# Binder replacements against the SurA PpiC domain

The target is the PpiC domain of the chaperone SurA from Methylobacillus flagellatus.

Target sequence: VDQTHVRHILIKLSEVVSELEAEQKINSIKERLDHGADFAELARQYSEDASANNGGDLGWTNAGDTVPAFEKAMNALDINEISAPVRTPFGWHIIQVLE

Starting minibinder sequence: RTRSERERLLIELLKRVARRNGVENLDNASQFNIILALFKKNGHYKKFYKMSEEEQEAALEEAVRDWLRAQQ

Backbone model:
């Protein structure tokens, strides 16, 4: 399969949000997702990239469209599975494969 | 050179290209979105990394300018 429909939540690193704070925040979000919180709503509320306004939806991705750490995590997921927190150069992500 | 060293150099080059185009403070989320678009256009991140530095810089310049147009 060459394409994956994926969404994510990104907590970026900045001079104001330390590595530890970002990690704690993404862990809290993961905990809420594990207890039934709505992924798209958490993305709108907390995600820091442009996809946040569309529930974190990145659309269809092909192999090589994302940085390797994101791709590795995404490719390990079953459909509808929500990842553990994933570290990339841009911060911490939670990833969910939709199809 | 390691995978994370390549990613750090890519981000540094992206930031330099952004500054040349008037974007002083490109945040990590915008970096993510620009790189996603770049890799989609090139077909694969491995293809991007096989380019010469000059070709990489040109591809990043185009991606930054496309991103700026989308902000307008």
């Amino acid at each position: 399969v060459d394409q994956t429909h994926v969404r994510h939540i990104l907590i970026k690193l900045s001079e104001v949000v330390s590595e530890l704070e970002a990690e704690q925040k993404i862990n809290s979000i993961k905990e809420r997702l594990d207890h039934g919180a709505d992924f798209a709503e958490l993305a709108r509320q907390y995600s820091e990239d442009a996809s946040a306004n569309n529930g974190g939806d990145l659309g269809w991705t092909n192999a090589g469209d994302t940085v390797p750490a994101f791709e590795k995590a995404m490719n390990a997921l079953d459909i509808n599975e929500i990842s553990a927190p994933v570290r990339t150069p841009f911060g911490w992500h939670i990833i969910q494969v939709l199809e | 050179r390691t995978r994370s060293e390549r990613e750090r150099l890519l981000i540094e080059l992206l930031k330099r290209v952004a500054r040349r185009n008037g974007v002083e403070n490109l945040d990590n989320a915008s970096q993510f979105n620009i790189i996603l678009a770049l890799f989609k256009k090139n077909g694969h991140y491995k293809k991007f990394y096989k380019m010469s530095e000059e070709e990489q810089e040109a591809a990043l310049e185009e991606a930054v300018r496309d991103w700026l147009r989308a902000q307008q």

Every structure and every change in binding described here is computed rather than measured.

## Ile11 to Asn

The predicted affinity conferred by Ile11 to Asn trails that of the running best, here the starting design. Neither binder can be placed reliably on the target, so contacts cannot explain the loss. A polar amide may be a poor substitute for a hydrophobic side chain in helix 1.

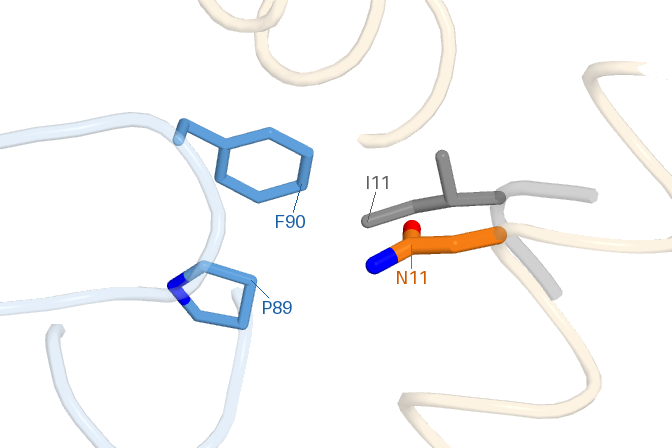
Ile11 to Asn, with the old side chain gray, the new one orange, and target Pro89 and Phe90 blue. In every panel, a dashed line is a polar contact in that particular model; only those that persist from model to model count as bonds in the text.

## Phe32 to Ile

The computed outcome of Phe32 to Ile for engagement of the target is a loss. Helix 2 trades an aromatic ring for a smaller, branched side chain, but the binding geometry is uncertain both before and after.

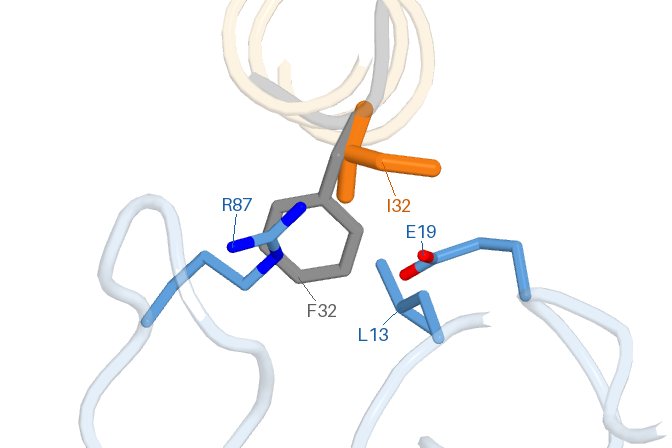
Phe32 to Ile, with the old binder laid onto the new pose, beside target Leu13, Glu19 and Arg87.

## Phe39 to Thr

Phe39 to Thr is a predicted regression from the running best. Again there is no dependable model of the complex, though losing a large nonpolar surface from helix 2 is a plausible cost.

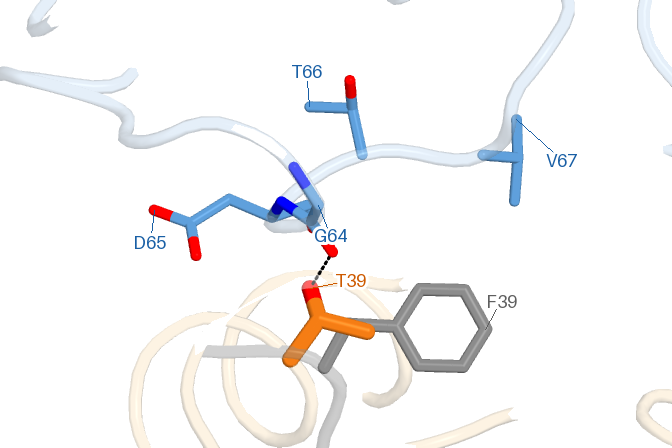
Phe39 to Thr, with target Gly64, Asp65, Thr66 and Val67.

## Ala29 to Lys

The modelled affinity with Ala29 to Lys falls below that of the running best. This mutant puts a long, positive side chain early in helix 2, and its placement is as uncertain as its parent's. The starting design stays.

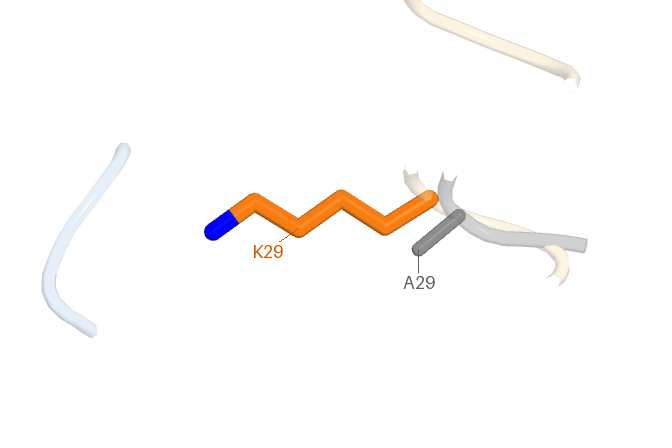
Ala29 to Lys, with the old binder laid onto the new pose and no target residue near enough to draw.

## Asn28 to Ser

The predicted outcome of Asn28 to Ser is a large improvement. The binder now takes a well-defined position, with Ser28 in helix 2 resting against target Leu13 and Phe90 and hydrogen bonding to their backbones. The short hydroxyl side chain probably fits where the longer amide cannot. Ser28 is carried forward.

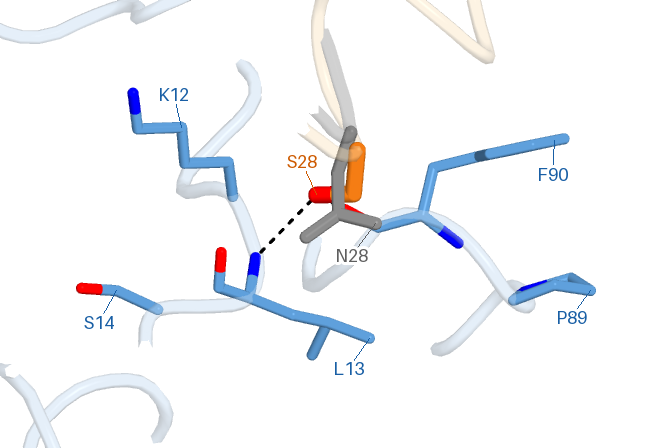
Asn28 to Ser, with target Lys12, Leu13, Pro89 and Phe90.

## Lys40 to Glu

Lys40 to Glu is a large computed regression from the running best. Binder Lys40, in helix 2, forms a salt bridge with target Asp65 and a hydrogen bond to the backbone of target Trp60. The mutant has no reliable placement, plausibly because glutamate repels Asp65 and cannot donate that hydrogen bond.

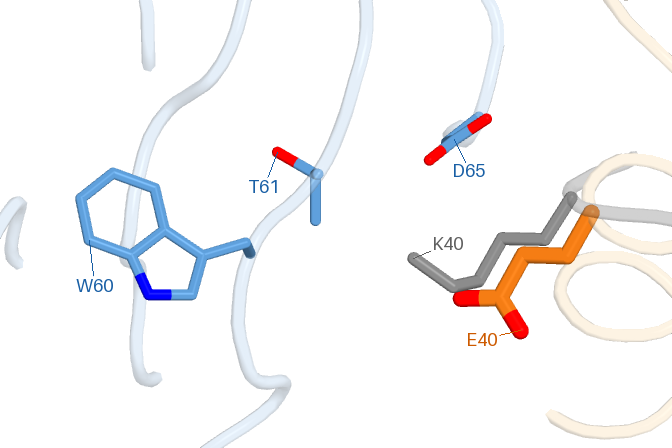
Lys40 to Glu, laid onto the earlier design's pose, with target Trp60, Thr61 and Asp65.

## Ala29 to Tyr

The expected affinity conferred by Ala29 to Tyr lies far below that of the running best. Binder Ala29 sits against target Lys12 and Asp49, whereas tyrosine leaves the docking uncertain. The ring likely needs more room than this site offers.

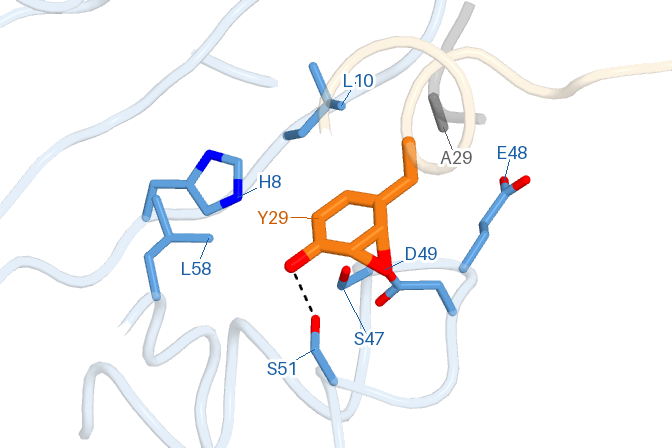
Ala29 to Tyr, with target His8, Leu10, Glu48 and Asp49.

## His44 to Asn

The modelled outcome of His44 to Asn is essentially no change, so His44 stays. Either residue in this binder loop touches target Gly64. Binder Leu36 and Lys40 gain contacts with target Leu58, perhaps offsetting the loss of the Lys40 salt bridge and of binder Tyr45's contact with target Pro68.

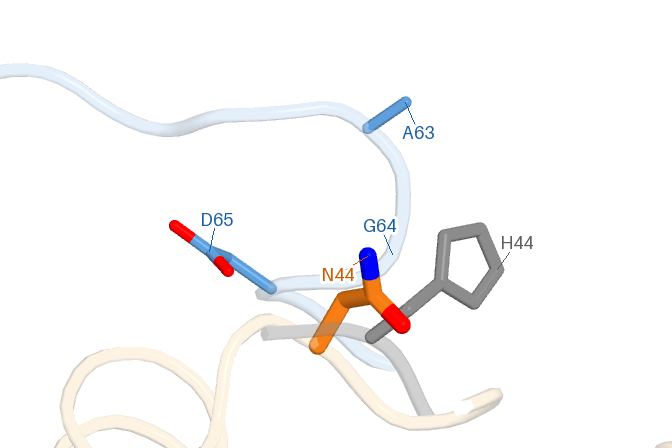
His44 to Asn, with target Ala63, Gly64 and Asp65.

## Asn33 to Gln

Asn33 to Gln is a predicted improvement on the running best. Both amides hydrogen bond from helix 2 to target Asp49. Glutamine gives up a bond to the backbone of target Ala50, while binder Phe32 gains contact with Asp49. The extra methylene may let the helix settle more favorably. Gln33 is carried forward.

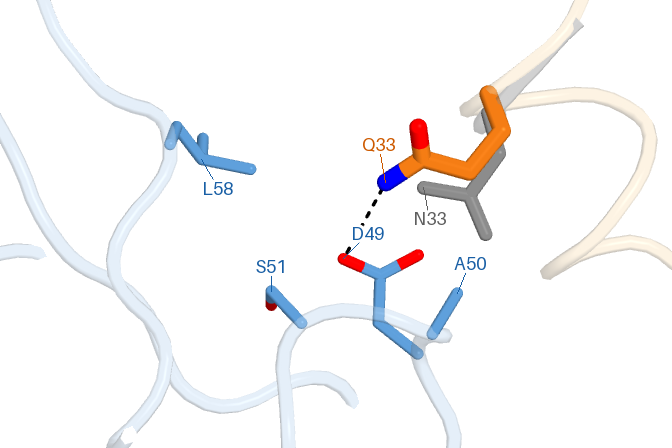
Asn33 to Gln, with target Asp49, Ala50, Ser51 and Leu58.

## Ser28 to Ile

The computed affinity with Ser28 to Ile falls far short of the running best. Isoleucine lacks the hydroxyl that bonds to the backbones of target Leu13 and Phe90, and the complex becomes poorly defined. Since asparagine also fares badly, this position appears to need small size as well as hydrogen bonding.

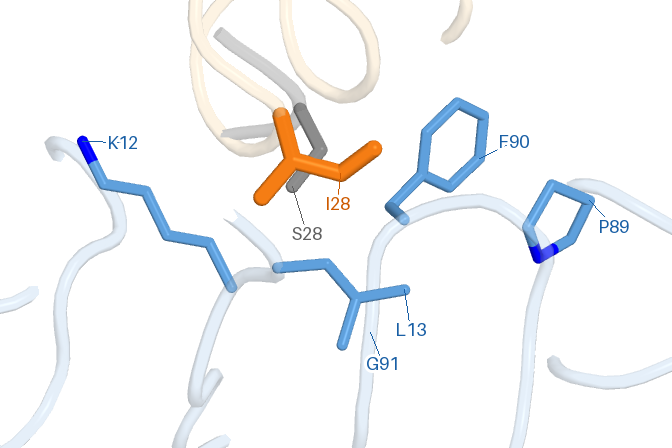
Ser28 to Ile, laid onto the earlier design's pose, with target Lys12, Leu13, Pro89 and Phe90.

## Phe32 to Tyr

The predicted outcome of Phe32 to Tyr for engagement is a large loss. Binder Phe32 nestles among target His8, Asp49, Leu58, Phe70, Phe90 and His93, but with one added hydroxyl no trustworthy arrangement emerges. Together with the isoleucine result, this suggests a pocket that suits a flat ring and cannot accommodate a polar tip.

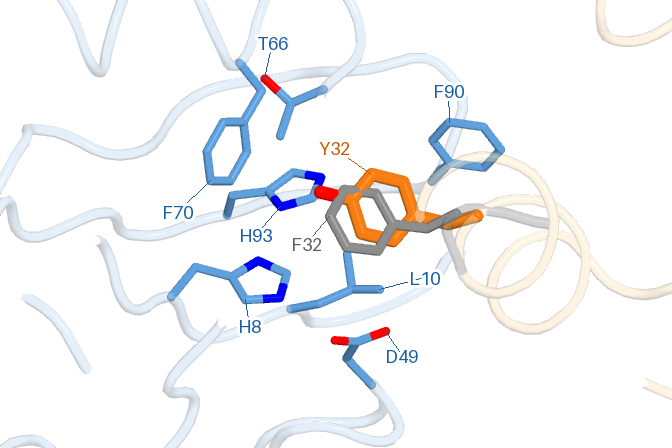
Phe32 to Tyr, with target His8, Asp49, Phe70, Phe90 and His93.

## Glu7 to Trp

Glu7 to Trp is a modelled regression from the running best. In helix 1, Glu7 touches target Pro89, while tryptophan spreads over target Asp65 through Pro68 and Phe90. Binder Arg3 gains a salt bridge to target Glu71, and contacts with target Leu58 appear. However, binder Lys40 loses its hold on target Trp60 and Asp65, which may outweigh the added contact.

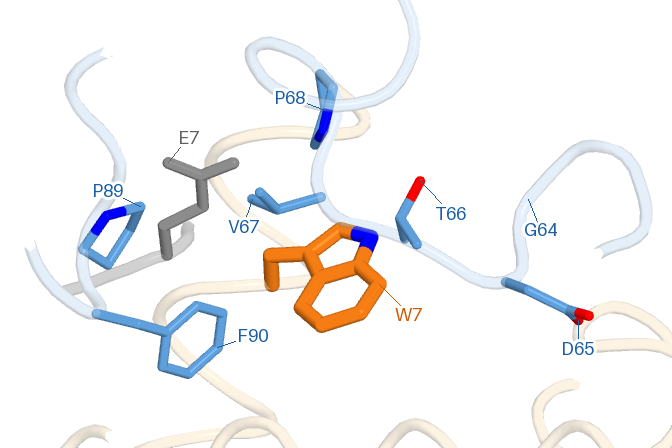
Glu7 to Trp, with target Asp65, Val67, Pro68, Pro89 and Phe90.

## His44 to Gly

The predicted affinity conferred by His44 to Gly far exceeds that of the running best. The contacts do not explain this: histidine lies against target Gly64, glycine only grazes target Ala63 through Asp65, and binder Glu7 leaves target Pro89. Since asparagine makes little difference, the loop may benefit from having no side chain at all, gaining clearance or backbone freedom. Gly44 is carried forward.

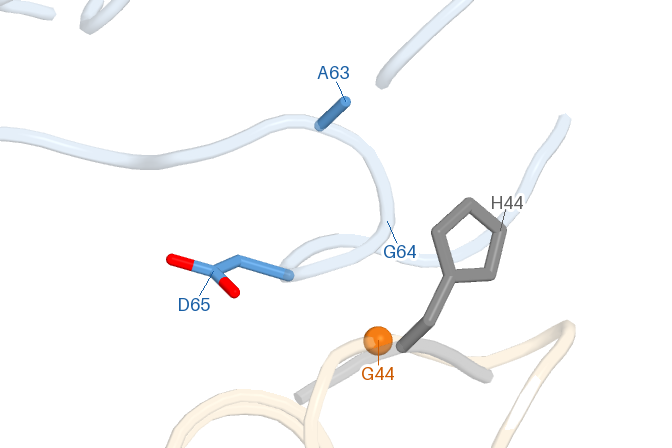
His44 to Gly, with target Ala63, Gly64 and Asp65.

## Asp27 to Glu

The computed outcome of Asp27 to Glu is a loss. Both acids form a salt bridge from this binder loop to target Lys12, but only aspartate also lies snugly against it. Length therefore seems to matter even when charge is preserved.

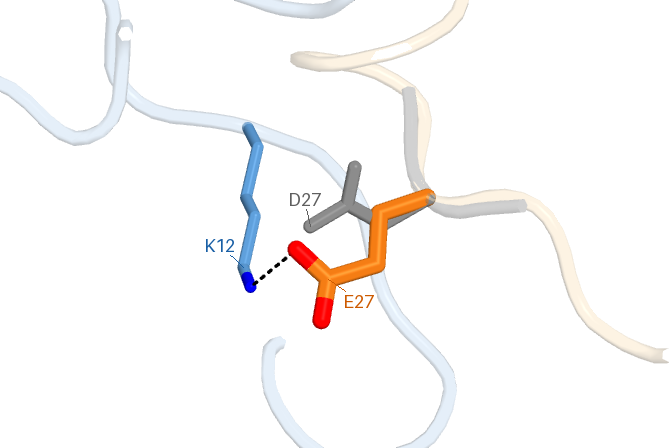
Asp27 to Glu, with target Lys12.

## Tyr45 to Arg

Tyr45 to Arg brings about no predicted change from the running best, so Tyr45 stays. Both helix 3 residues contact target Gly64 and Pro68 and make a main-chain hydrogen bond with Gly64. Arginine swaps tyrosine's hydrogen bond and packing with target Glu71 for a salt bridge, and bonds to the backbone of target Thr66. Binder Ser28 regains packing against target Leu13 as binder Phe39 loses target Val67. These trades apparently cancel.

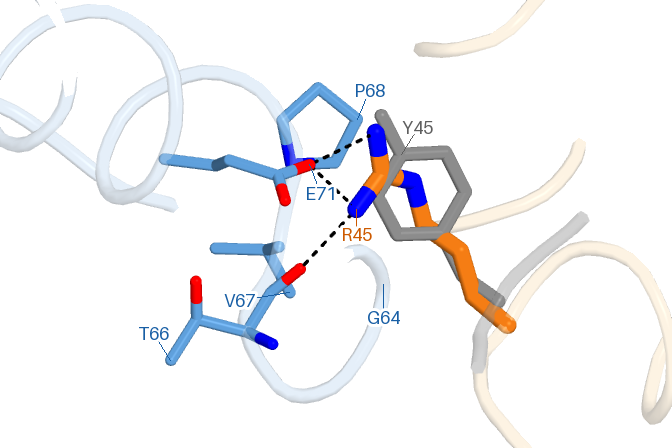
Tyr45 to Arg, with target Gly64, Thr66, Pro68 and Glu71.

## Ala29 to Asp

The modelled affinity with Ala29 to Asp trails the running best by a wide margin. Alanine now only brushes the target, whereas aspartate presses against target Asp49 and makes a main-chain bond with target Ala50. Despite some gains elsewhere, binder Asp27 loses its salt bridge to target Lys12, and binder Ser28 its bond to target Phe90. Charge repulsion may contribute, but the losses with lysine and tyrosine point to size as the shared problem.

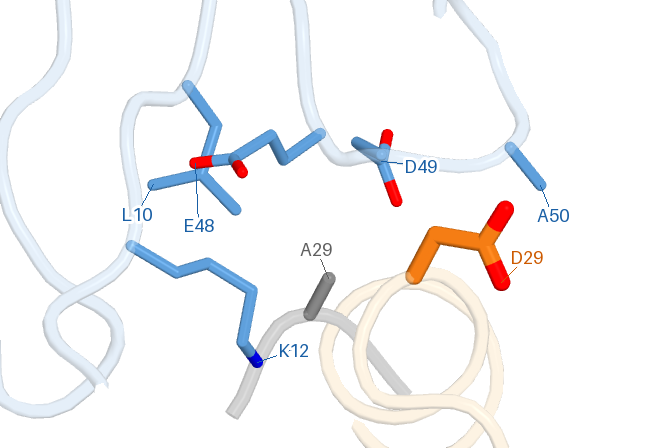
Ala29 to Asp, with target Lys12, Glu48, Asp49 and Ala50.

## The overall best and what the target wants

The best design combines Asn28 to Ser, Asn33 to Gln and His44 to Gly, and is predicted to bind far better than the start.

Final sequence: RTRSERERLLIELLKRVARRNGVENLDSASQFQIILALFKKNGGYKKFYKMSEEEQEAALEEAVRDWLRAQQ

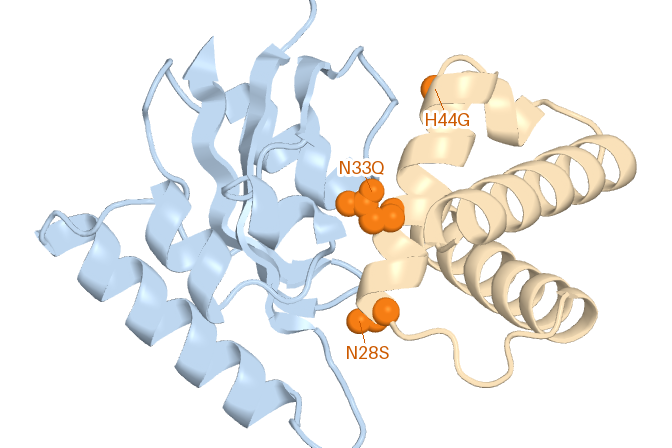
The whole final complex, with the target pale blue, the binder pale orange and side chains that differ from the start as orange spheres.

The predictions favor an interface built around binder helix 2. Phe32 fills the pocket lined by target Leu58, Phe70, Phe90 and His93. Binder Ile11, Gln31 and Ile35 also cover target Phe90, while binder Phe39 meets target Asp65 and Val67.

Around this core, they favor polar groups of suitable length and charge: binder Asp27 for target Lys12, Ser28 for the target backbone at Phe90, Gln33 for target Asp49, and Lys40 for target Asp65. Among the residues tried, binder position 29 does best as alanine and 44 as glycine, while 45 accepts tyrosine or arginine opposite target Glu71.

The predictions disfavor larger side chains at binder positions 27, 28 and 29, isoleucine or tyrosine at 32, small polar residues at 11 and 39, charge reversal at 40, and tryptophan at 7.